# Side-chain swaps in a minibinder against Protein Ves

A leucine on a strand of Protein Ves, from Shigella boydii serotype 18, offers a binder both a backbone for hydrogen bonding and a greasy side chain for packing. Serine, valine and asparagine precede it, and several arginines lie around the site.

Target sequence: MEYFDMRKMSVNLWRNAAGETREICTFPPAKRDFYWRASIASIAANGEFSLFPGMERIVTLLEGGEMLLESADRFNHTLKPLQPFAFAADQVVKAKLTEGQMSMDFNIMTRLDVCKAKVRIAERTFTTFGSRGGVVFVINGAWQLGDKLLTTDQGACWFDGRHTLRLLQPQGKLLFSEINWLAGHSPDQVQ

Starting binder, 90 residues: MEEEVKRVLRLVKEFAKKAKKRFGELKVEHSQKAPGLQEILLVNSKGEILLRINIYEDDVEIFFYKYEDATEEDYRVLRKLAYYIYKELD

Here is the predicted structure of the unmutated complex.
């Protein structure tokens, strides 16, 4: 179990100066050649998403202005708050900000044909399915995870086990994503 | 990669000398973090990392750190250094 606080994380600066990324976790941990990765991006200017051949990316707008995501002949999609959108990360996708408003996005990437993610917004207490990987990020409210209290901009990631997120107040929103390994693949075979 | 590492080291060390008024004494640390991965850190006198530069055979990643008592101007100056390094390696 790896806990994080977005306000204390290091920030990877994009070469094109259009945004910044906070890496939450990767599997295998701390590897550039990963099977899945969770991150938070802050986008301050129109620009392009980085290419990740062989990966699927799911983007969820957390805060800020809506974004128009464009891929030439493939799609034209308006990213709305807390509505996940998935696309193959081997294509050029342009992000256009609404009236220059900064946006903040949760990103989960998975290696095609190896594993797959789902992204959901929880508004009440739940227990994870026991998938071999996952991440939670508190949008608002107070959430108990084991011995740990998580509040806005805090979260956790894990690589195994079943976890319960308890909402301690009547109102709260939490993003969670579980990683499912496809037939013939297992995290136990990763060296 | 050796040439890029030397170039980045020179740039960061030059910055550390010129920026003493703003940041105080700055230390530049270089290590081979793994085969094919060189790491350069810019560290202040409190031991806080201001920038991390990871140099690979065919890529460079620059990380910016939030640290105690830094001003918005301090962050802006550090970001300018990071983007200057990116430009010099293109």
């Amino acid at each position: 179990m790896e806990y994080f606080d977005m306000r204390k994380m290091s920030v990877n600066l994009w070469r094109n100066a259009a945004g910044e990324t906070r890496e939450i976790c990767t599997f295998p941990p701390a590897k550039r050649d990963f099977y899945w990765r969770a991150s938070i991006a802050s986008i301050a200017a129109n620009g392009e998403f980085s290419l990740f051949p062989g990966m699927e990316r799911i983007v969820t707008l957390l805060e800020g202005g809506e974004m128009l995501l464009e891929s030439a002949d493939r799609f034209n999609h308006t990213l709305k708050p807390l509505q996940p959108f998935a696309f193959a990360a081997d294509q050029v996708v342009k992000a256009k900000l609404t009236e220059g408003q900064m946006s903040m996005d949760f990103n989960i990437m998975t290696r095609l044909d190896v594993c797959k993610a789902k992204v959901r917004i929880a508004e009440r207490t739940f227990t994870t399915f026991g998938s071999r990987g996952g991440v939670v990020f508190v949008i608002n409210g107070a959430w108990q995870l084991g011995d740990k209290l998580l509040t806005t901009d805090q979260g956790a990631c894990w690589f195994d086990g079943r976890h319960t997120l308890r909402l301690l107040q009547p109102q709260g929103k939490l993003l969670f994503s579980e990683i499912n390994w496809l037939a013939g693949h297992s995290p136990d075979q990763v060296q | 990669m050796e040439e890029e590492v030397k170039r980045v080291l020179r740039l960061v060390k030059e910055f550390a000398k010129k920026a003493k008024k703003r940041f105080g004494e700055l230390k530049v640390e270089h290590s081979q973090k793994a085969p094919g991965l060189q790491e350069i850190l810019l560290v202040n006198s409190k031991g806080e990392i201001l920038l991390r530069i990871n140099i690979y055979e065919d890529d460079v990643e620059i990380f910016f750190y939030k640290y105690e008592d830094a001003t918005e101007e301090d962050y802006r100056v550090l970001r300018k250094l990071a983007y200057y390094i990116y430009k010099e390696l293109d």

The binder's fourth strand pairs with target Val11 and Leu13, its second helix covers Leu13, and its loops reach target Arg15 and Arg32. Every structure and outcome here is computed, and none has been tested by experiment. Each variant is built from and compared with the reference, the best design up to that point.

## 1. Phenylalanine in place of Tyr86

Binder Tyr86, on the second helix, hydrogen bonds to the backbone of target Leu13 and rests against Arg15. When this swap is applied, predicted contact with the target weakens. The variant has no reliable placement, plausibly because phenylalanine lacks the hydroxyl that makes the bond.

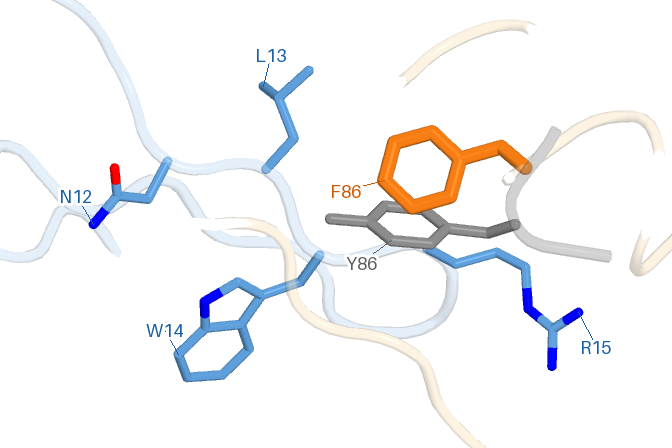
Phenylalanine (orange) in place of Tyr86 (gray), with target Asn12, Leu13, Trp14 and Arg15 in blue. Throughout, dashed lines are the polar contacts of just the one model drawn; some don't hold up in repeat predictions, and the text doesn't count them.

## 2. Glutamine in place of Phe63

Binder Phe63, on the fourth strand, lies against target Asn12. Scoring the swap suggests essentially unchanged binding, so the reference stays. Glutamine keeps the packing and adds a hydrogen bond to Asn12. The ring appears dispensable, though this particular bond brings no evident gain.

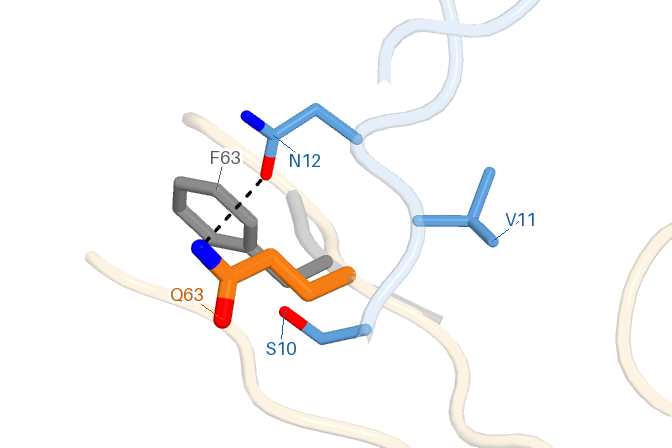
Glutamine in place of Phe63, beside target Ser10, Val11 and Asn12.

## 3. Phenylalanine in place of Tyr83

Binder Tyr83, on the second helix, touches target Leu13 and Ala17. Phenylalanine leaves the binder's modelled hold looser than that of the reference. No dependable bound arrangement emerges. The hydroxyl seems to matter, but it shows no hydrogen bond to the target, so the contacts do not explain why.

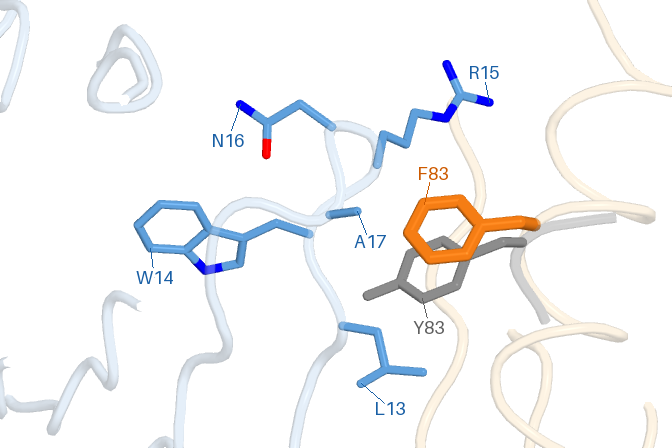
Phenylalanine in place of Tyr83, overlaid on the reference pose near target Leu13 through Ala17.

## 4. Tyrosine in place of Arg79

Binder Arg79, on the same helix, leans on target Leu13 and forms a salt bridge with Glu20. With tyrosine there, contact with the target is expected to weaken. The binder's position becomes uncertain. A rigid, neutral ring probably cannot reproduce arginine's flexible reach and positive charge.

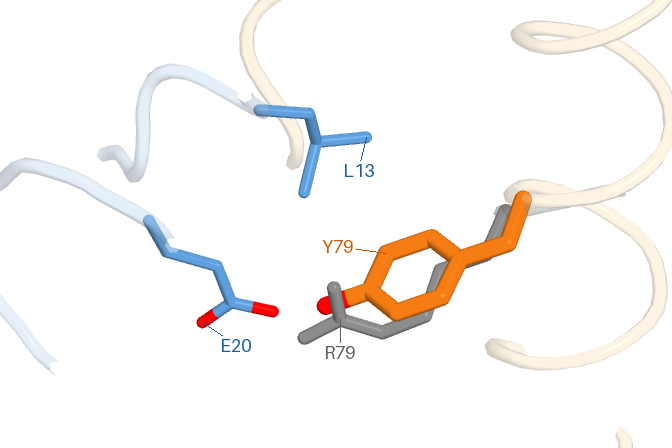
Tyrosine in place of Arg79, overlaid on the reference pose with target Leu13 and Glu20.

## 5. Tyrosine in place of Ile62

Binder Ile62, on the fourth strand, hydrogen bonds through its backbone to target Asn12 and to the backbone of Leu13. Scoring this variant predicts poorer binding, and it finds no settled pose. Since those bonds do not involve the side chain, the larger ring may disturb the binder packing that positions the strand.

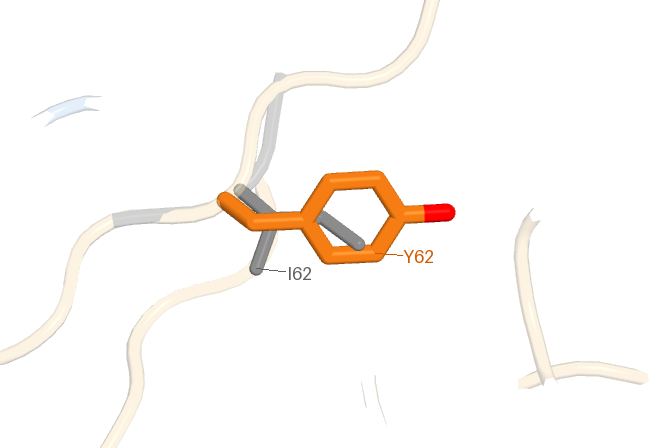
Tyrosine in place of Ile62, overlaid on the reference pose, with no target residue near enough to draw.

## 6. Glutamine in place of Phe64

Binder Phe64 pairs its backbone with that of target Val11 and packs against Leu13. The swap leaves the predicted hold far tighter, and this variant becomes the reference. Gln64 makes the same contacts, so they do not account for the gain. A slimmer, more flexible side chain may let the strands settle together more comfortably.

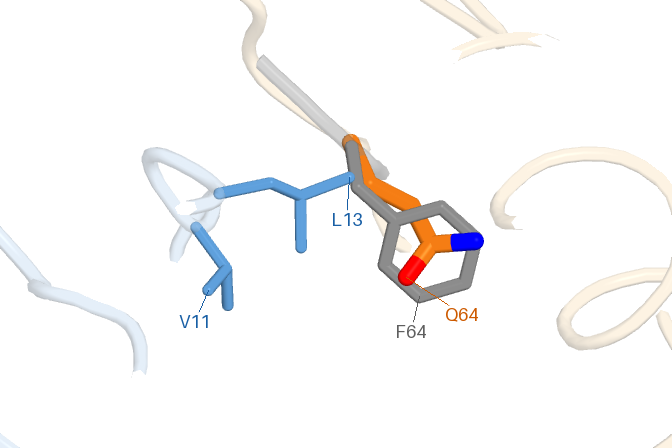
Glutamine in place of Phe64, with target Val11 and Leu13.

## 7. Glutamate in place of Phe63

In the new reference, binder Phe63 touches target Val11 and Asn12. When glutamate is introduced, computed contact with the target strengthens, and the swap is carried forward alongside Gln64.

Glu63 hydrogen bonds to target Ser10 and still meets Asn12. Elsewhere, binder Asp59 gains a salt bridge with target Arg15, and binder Tyr86 gains packing against target Leu13. Glutamine was neutral here, albeit before Gln64 was present, so the benefit likely reflects the Ser10 bond or a negative charge near a basic site, more than polarity alone.

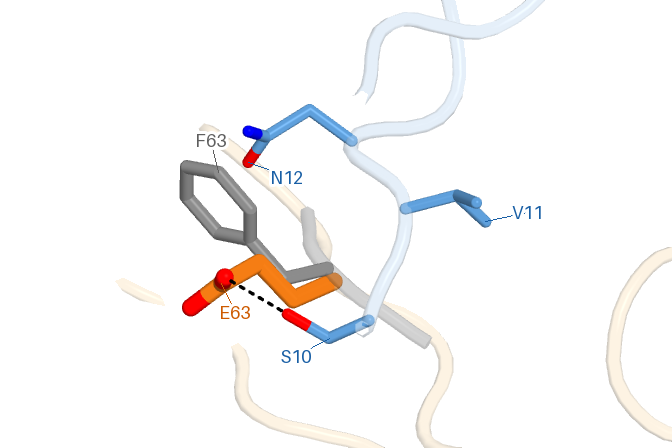
Glutamate in place of Phe63, with target Ser10, Val11 and Asn12.

## 8. Serine in place of Tyr86

Binder Tyr86 now lies against target Leu13 and Arg15 while bonding to the Leu13 backbone. Scoring serine here suggests far poorer predicted binding. The variant cannot be placed with confidence. Serine retains a hydroxyl, but is probably too short to deliver it and has no ring for packing.

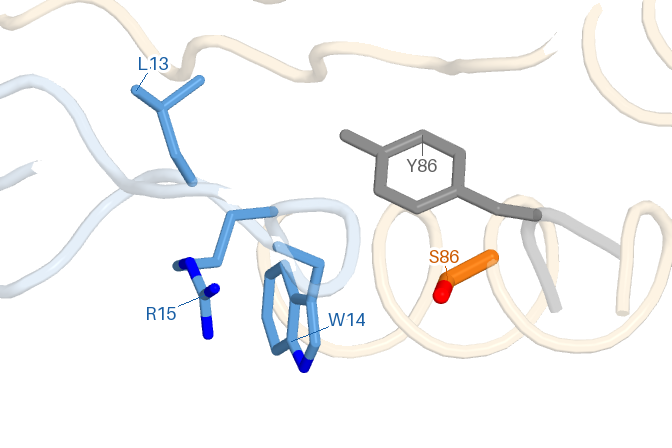
Serine in place of Tyr86, with target Leu13, Trp14 and Arg15.

## 9. Methionine in place of Glu63

Binder Glu63 bonds to target Ser10 and touches Asn12. Methionine leaves the modelled hold far looser. It lies against target Val11 and Asn12 without the Ser10 bond, and the binder shifts, its Tyr83 gaining contact with target Leu13 as its Tyr86 loses that packing. The carboxylate may therefore help fix the alignment of the whole interface.

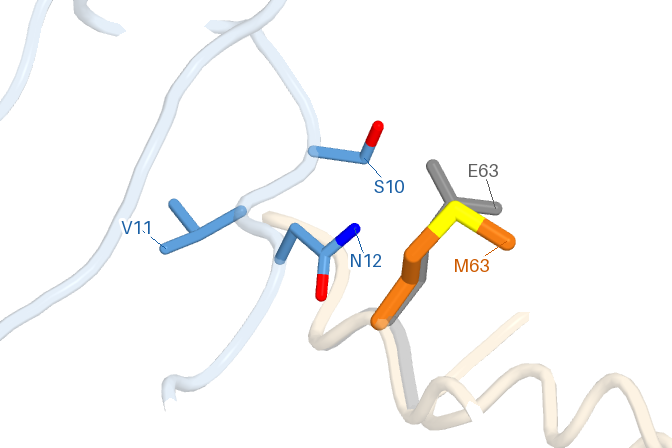
Methionine in place of Glu63, with target Ser10, Val11 and Asn12.

## 10. Proline in place of Lys66

Binder Lys66, in the loop after the fourth strand, touches target Lys8 and sits near the like charge of Arg22. When proline is applied, predicted contact persists about unchanged, and the reference keeps lysine. Pro66 meets target Lys8 and Met9. Any relief from charge repulsion is apparently small, or offset by a stiffer loop.

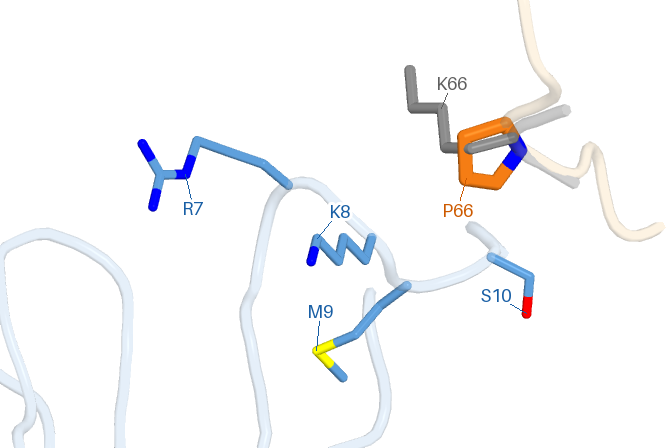
Proline in place of Lys66, with target Arg7, Lys8, Met9 and Ser10.

## 11. Lysine in place of Tyr56

Binder Tyr56, in a loop, rests against target Arg32. Scoring the swap predicts much poorer binding. Lys56 makes no lasting contact with the target, and binder Glu63 loses its packing against target Asn12. An aromatic ring can lie favorably along an arginine, whereas a positive lysine is likely repelled.

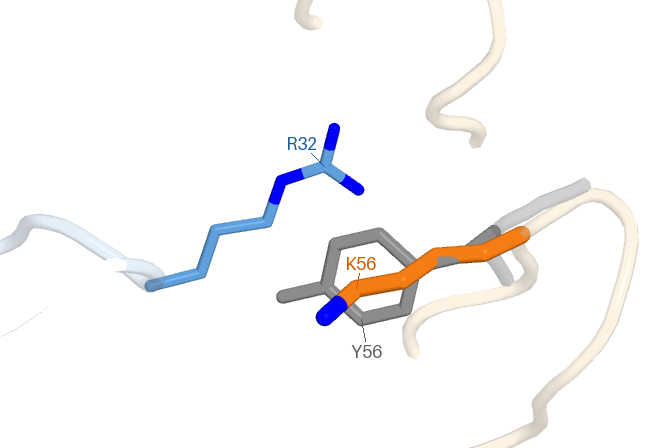
Lysine in place of Tyr56, with target Arg32.

## 12. Tryptophan in place of Ile62

Binder Ile62 pairs backbone to backbone with target Leu13. Tryptophan leaves the computed hold far looser than that of the reference, with no trustworthy pose. As with tyrosine, a bulky aromatic seems a poor substitute for a compact, branched residue that favors strand geometry.

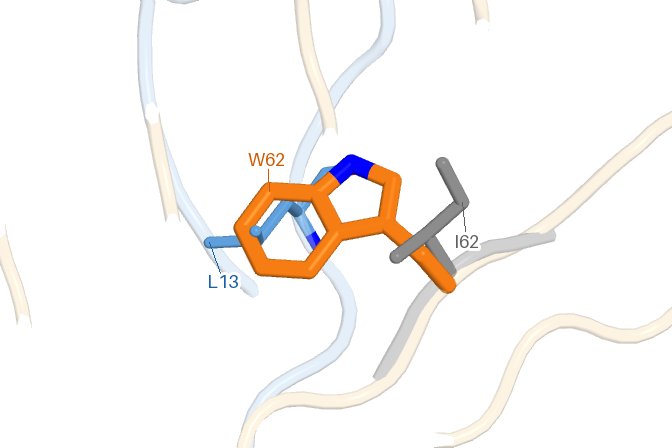
Tryptophan in place of Ile62, overlaid on the reference pose beside target Leu13.

## 13. Isoleucine in place of Tyr83

In this reference, binder Tyr83 touches target Ala17. With isoleucine applied, contact with the target is expected to weaken sharply. Ile83 still reaches Ala17, but binder Tyr86 no longer packs against target Leu13. Given the phenylalanine result too, the whole tyrosine may be needed to seat the helix.

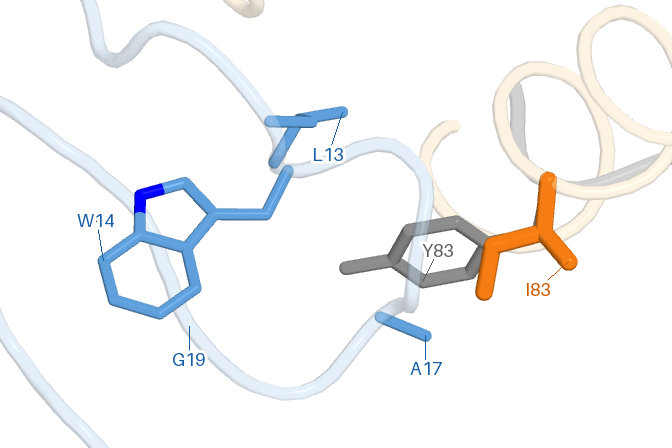
Isoleucine in place of Tyr83, with target Leu13, Trp14, Ala17 and Gly19.

## 14. Arginine in place of Lys6

Binder Lys6, on the first helix, has no persistent contact with the target. Scoring arginine suggests about the same predicted binding, and the swap is not kept. Arg6 also stays out of the interface, where exchanging one positive side chain for another presumably matters little.

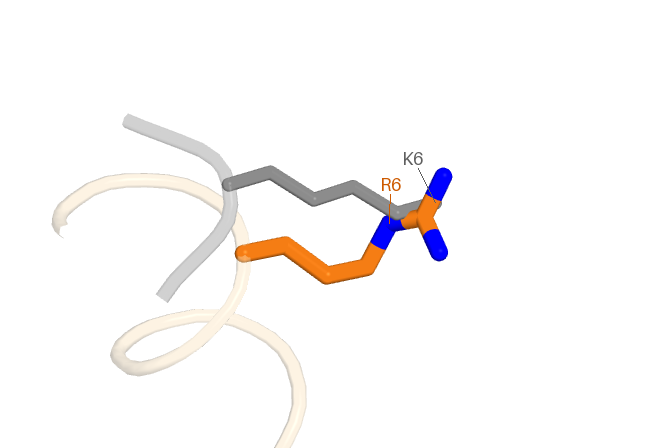
Arginine in place of Lys6, with no target residue close enough to show.

## 15. Phenylalanine in place of Tyr65

Binder Tyr65, on the fourth strand, lies against target Ser10. Phenylalanine leaves the predicted hold tighter and joins Glu63 and Gln64 in the reference. The ring still meets Ser10, and binder Glu63 now packs against that serine as well as bonding to it. Dropping a hydroxyl with no partner on the target may allow a closer fit.

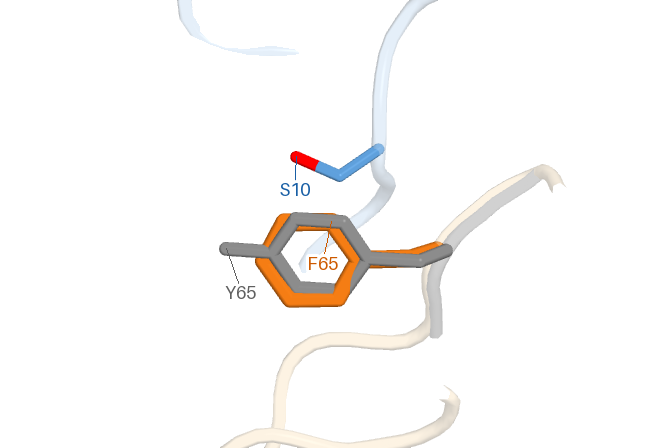
Phenylalanine in place of Tyr65, with target Ser10.

## 16. Isoleucine in place of Phe65

Binder Phe65 rests on target Ser10. When isoleucine is applied, modelled contact weakens. Ile65 touches the same serine, so the contacts alone give no explanation. A flat ring perhaps covers this spot better than a branched aliphatic group.

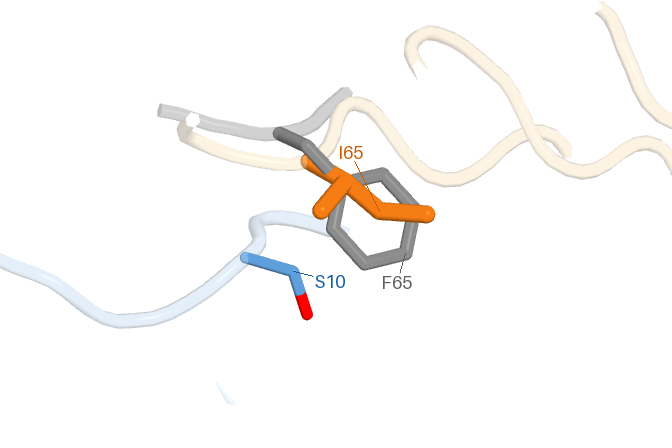
Isoleucine in place of Phe65, with target Ser10.

## 17. Glutamine in place of Tyr86

Binder Tyr86 still bonds to the backbone of target Leu13 and packs against Leu13 and Arg15. Scoring glutamine predicts far poorer binding. Gln86 keeps the Arg15 contact but bonds instead to the backbone of target Asn16, and binder Asp58 loses its salt bridge with target Arg32. Taken with phenylalanine and serine, this implies that ring and hydroxyl are needed together.

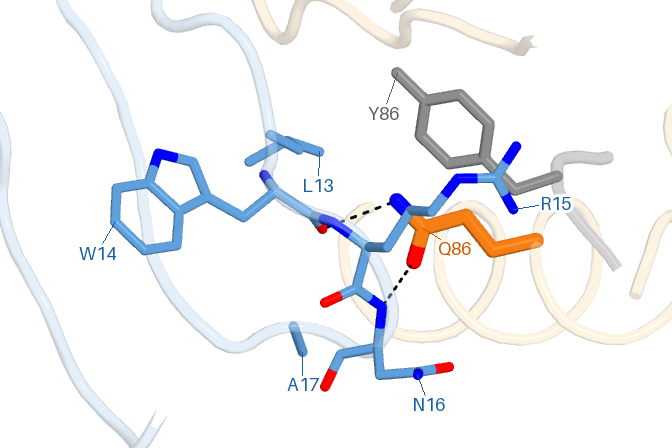
Glutamine in place of Tyr86, with target Leu13 through Ala17.

## 18. Leucine in place of Glu63

Binder Glu63 both bonds to and packs against target Ser10. Leucine leaves the computed hold far looser. It only grazes target Ser10, Val11 and Asn12, while binder Asp58 loses its bridge to target Arg32 and binder Tyr86 its packing against target Leu13. As with methionine, a nonpolar side chain seems unable to anchor this polar patch.

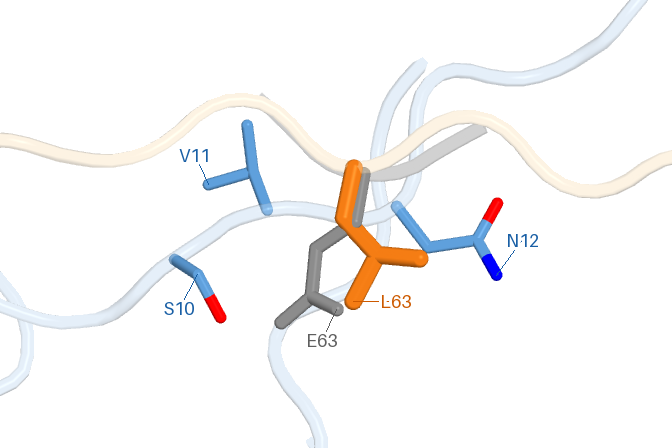
Leucine in place of Glu63, with target Ser10, Val11 and Asn12.

## The resulting design

The best design overall is variant 15, with glutamate in place of Phe63, glutamine in place of Phe64 and phenylalanine in place of Tyr65. It is predicted to bind far better than the start, and its interface is modelled with confidence.

Final sequence: MEEEVKRVLRLVKEFAKKAKKRFGELKVEHSQKAPGLQEILLVNSKGEILLRINIYEDDVEIEQFKYEDATEEDYRVLRKLAYYIYKELD

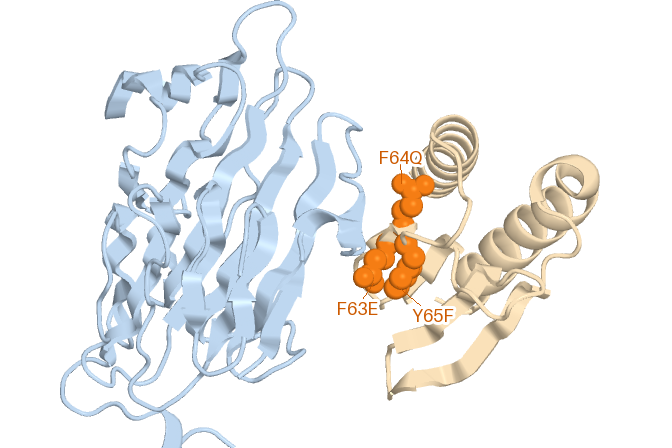
The whole final complex, with the target pale blue, the binder pale orange and the side chains that differ from the start as orange spheres.

## What this target wants from a binder

The predictions favor a binder strand that pairs with the backbone of target Val11 and Leu13. Along it, they prefer compact isoleucine at 62, glutamate at 63 to bond with target Ser10, glutamine over phenylalanine at 64, and a plain aromatic ring at 65.

On the binder's second helix, they favor Arg79 against target Leu13, Tyr83 against target Ala17, and Tyr86, whose ring packs while its hydroxyl reaches the target backbone. In the loops, binder Tyr56 lies against target Arg32. Binder Asp58 pairs with that arginine, and Asp59 and Asp90 with target Arg15, although no swap tests these aspartates. Binder positions 6 and 66 tolerate the swaps tried.

The predictions disfavor bulky aromatics at binder position 62, nonpolar side chains at 63, isoleucine at 65, tyrosine at 79, a lysine facing target Arg32, and trimming the tyrosine at 83 or 86, even by its hydroxyl alone.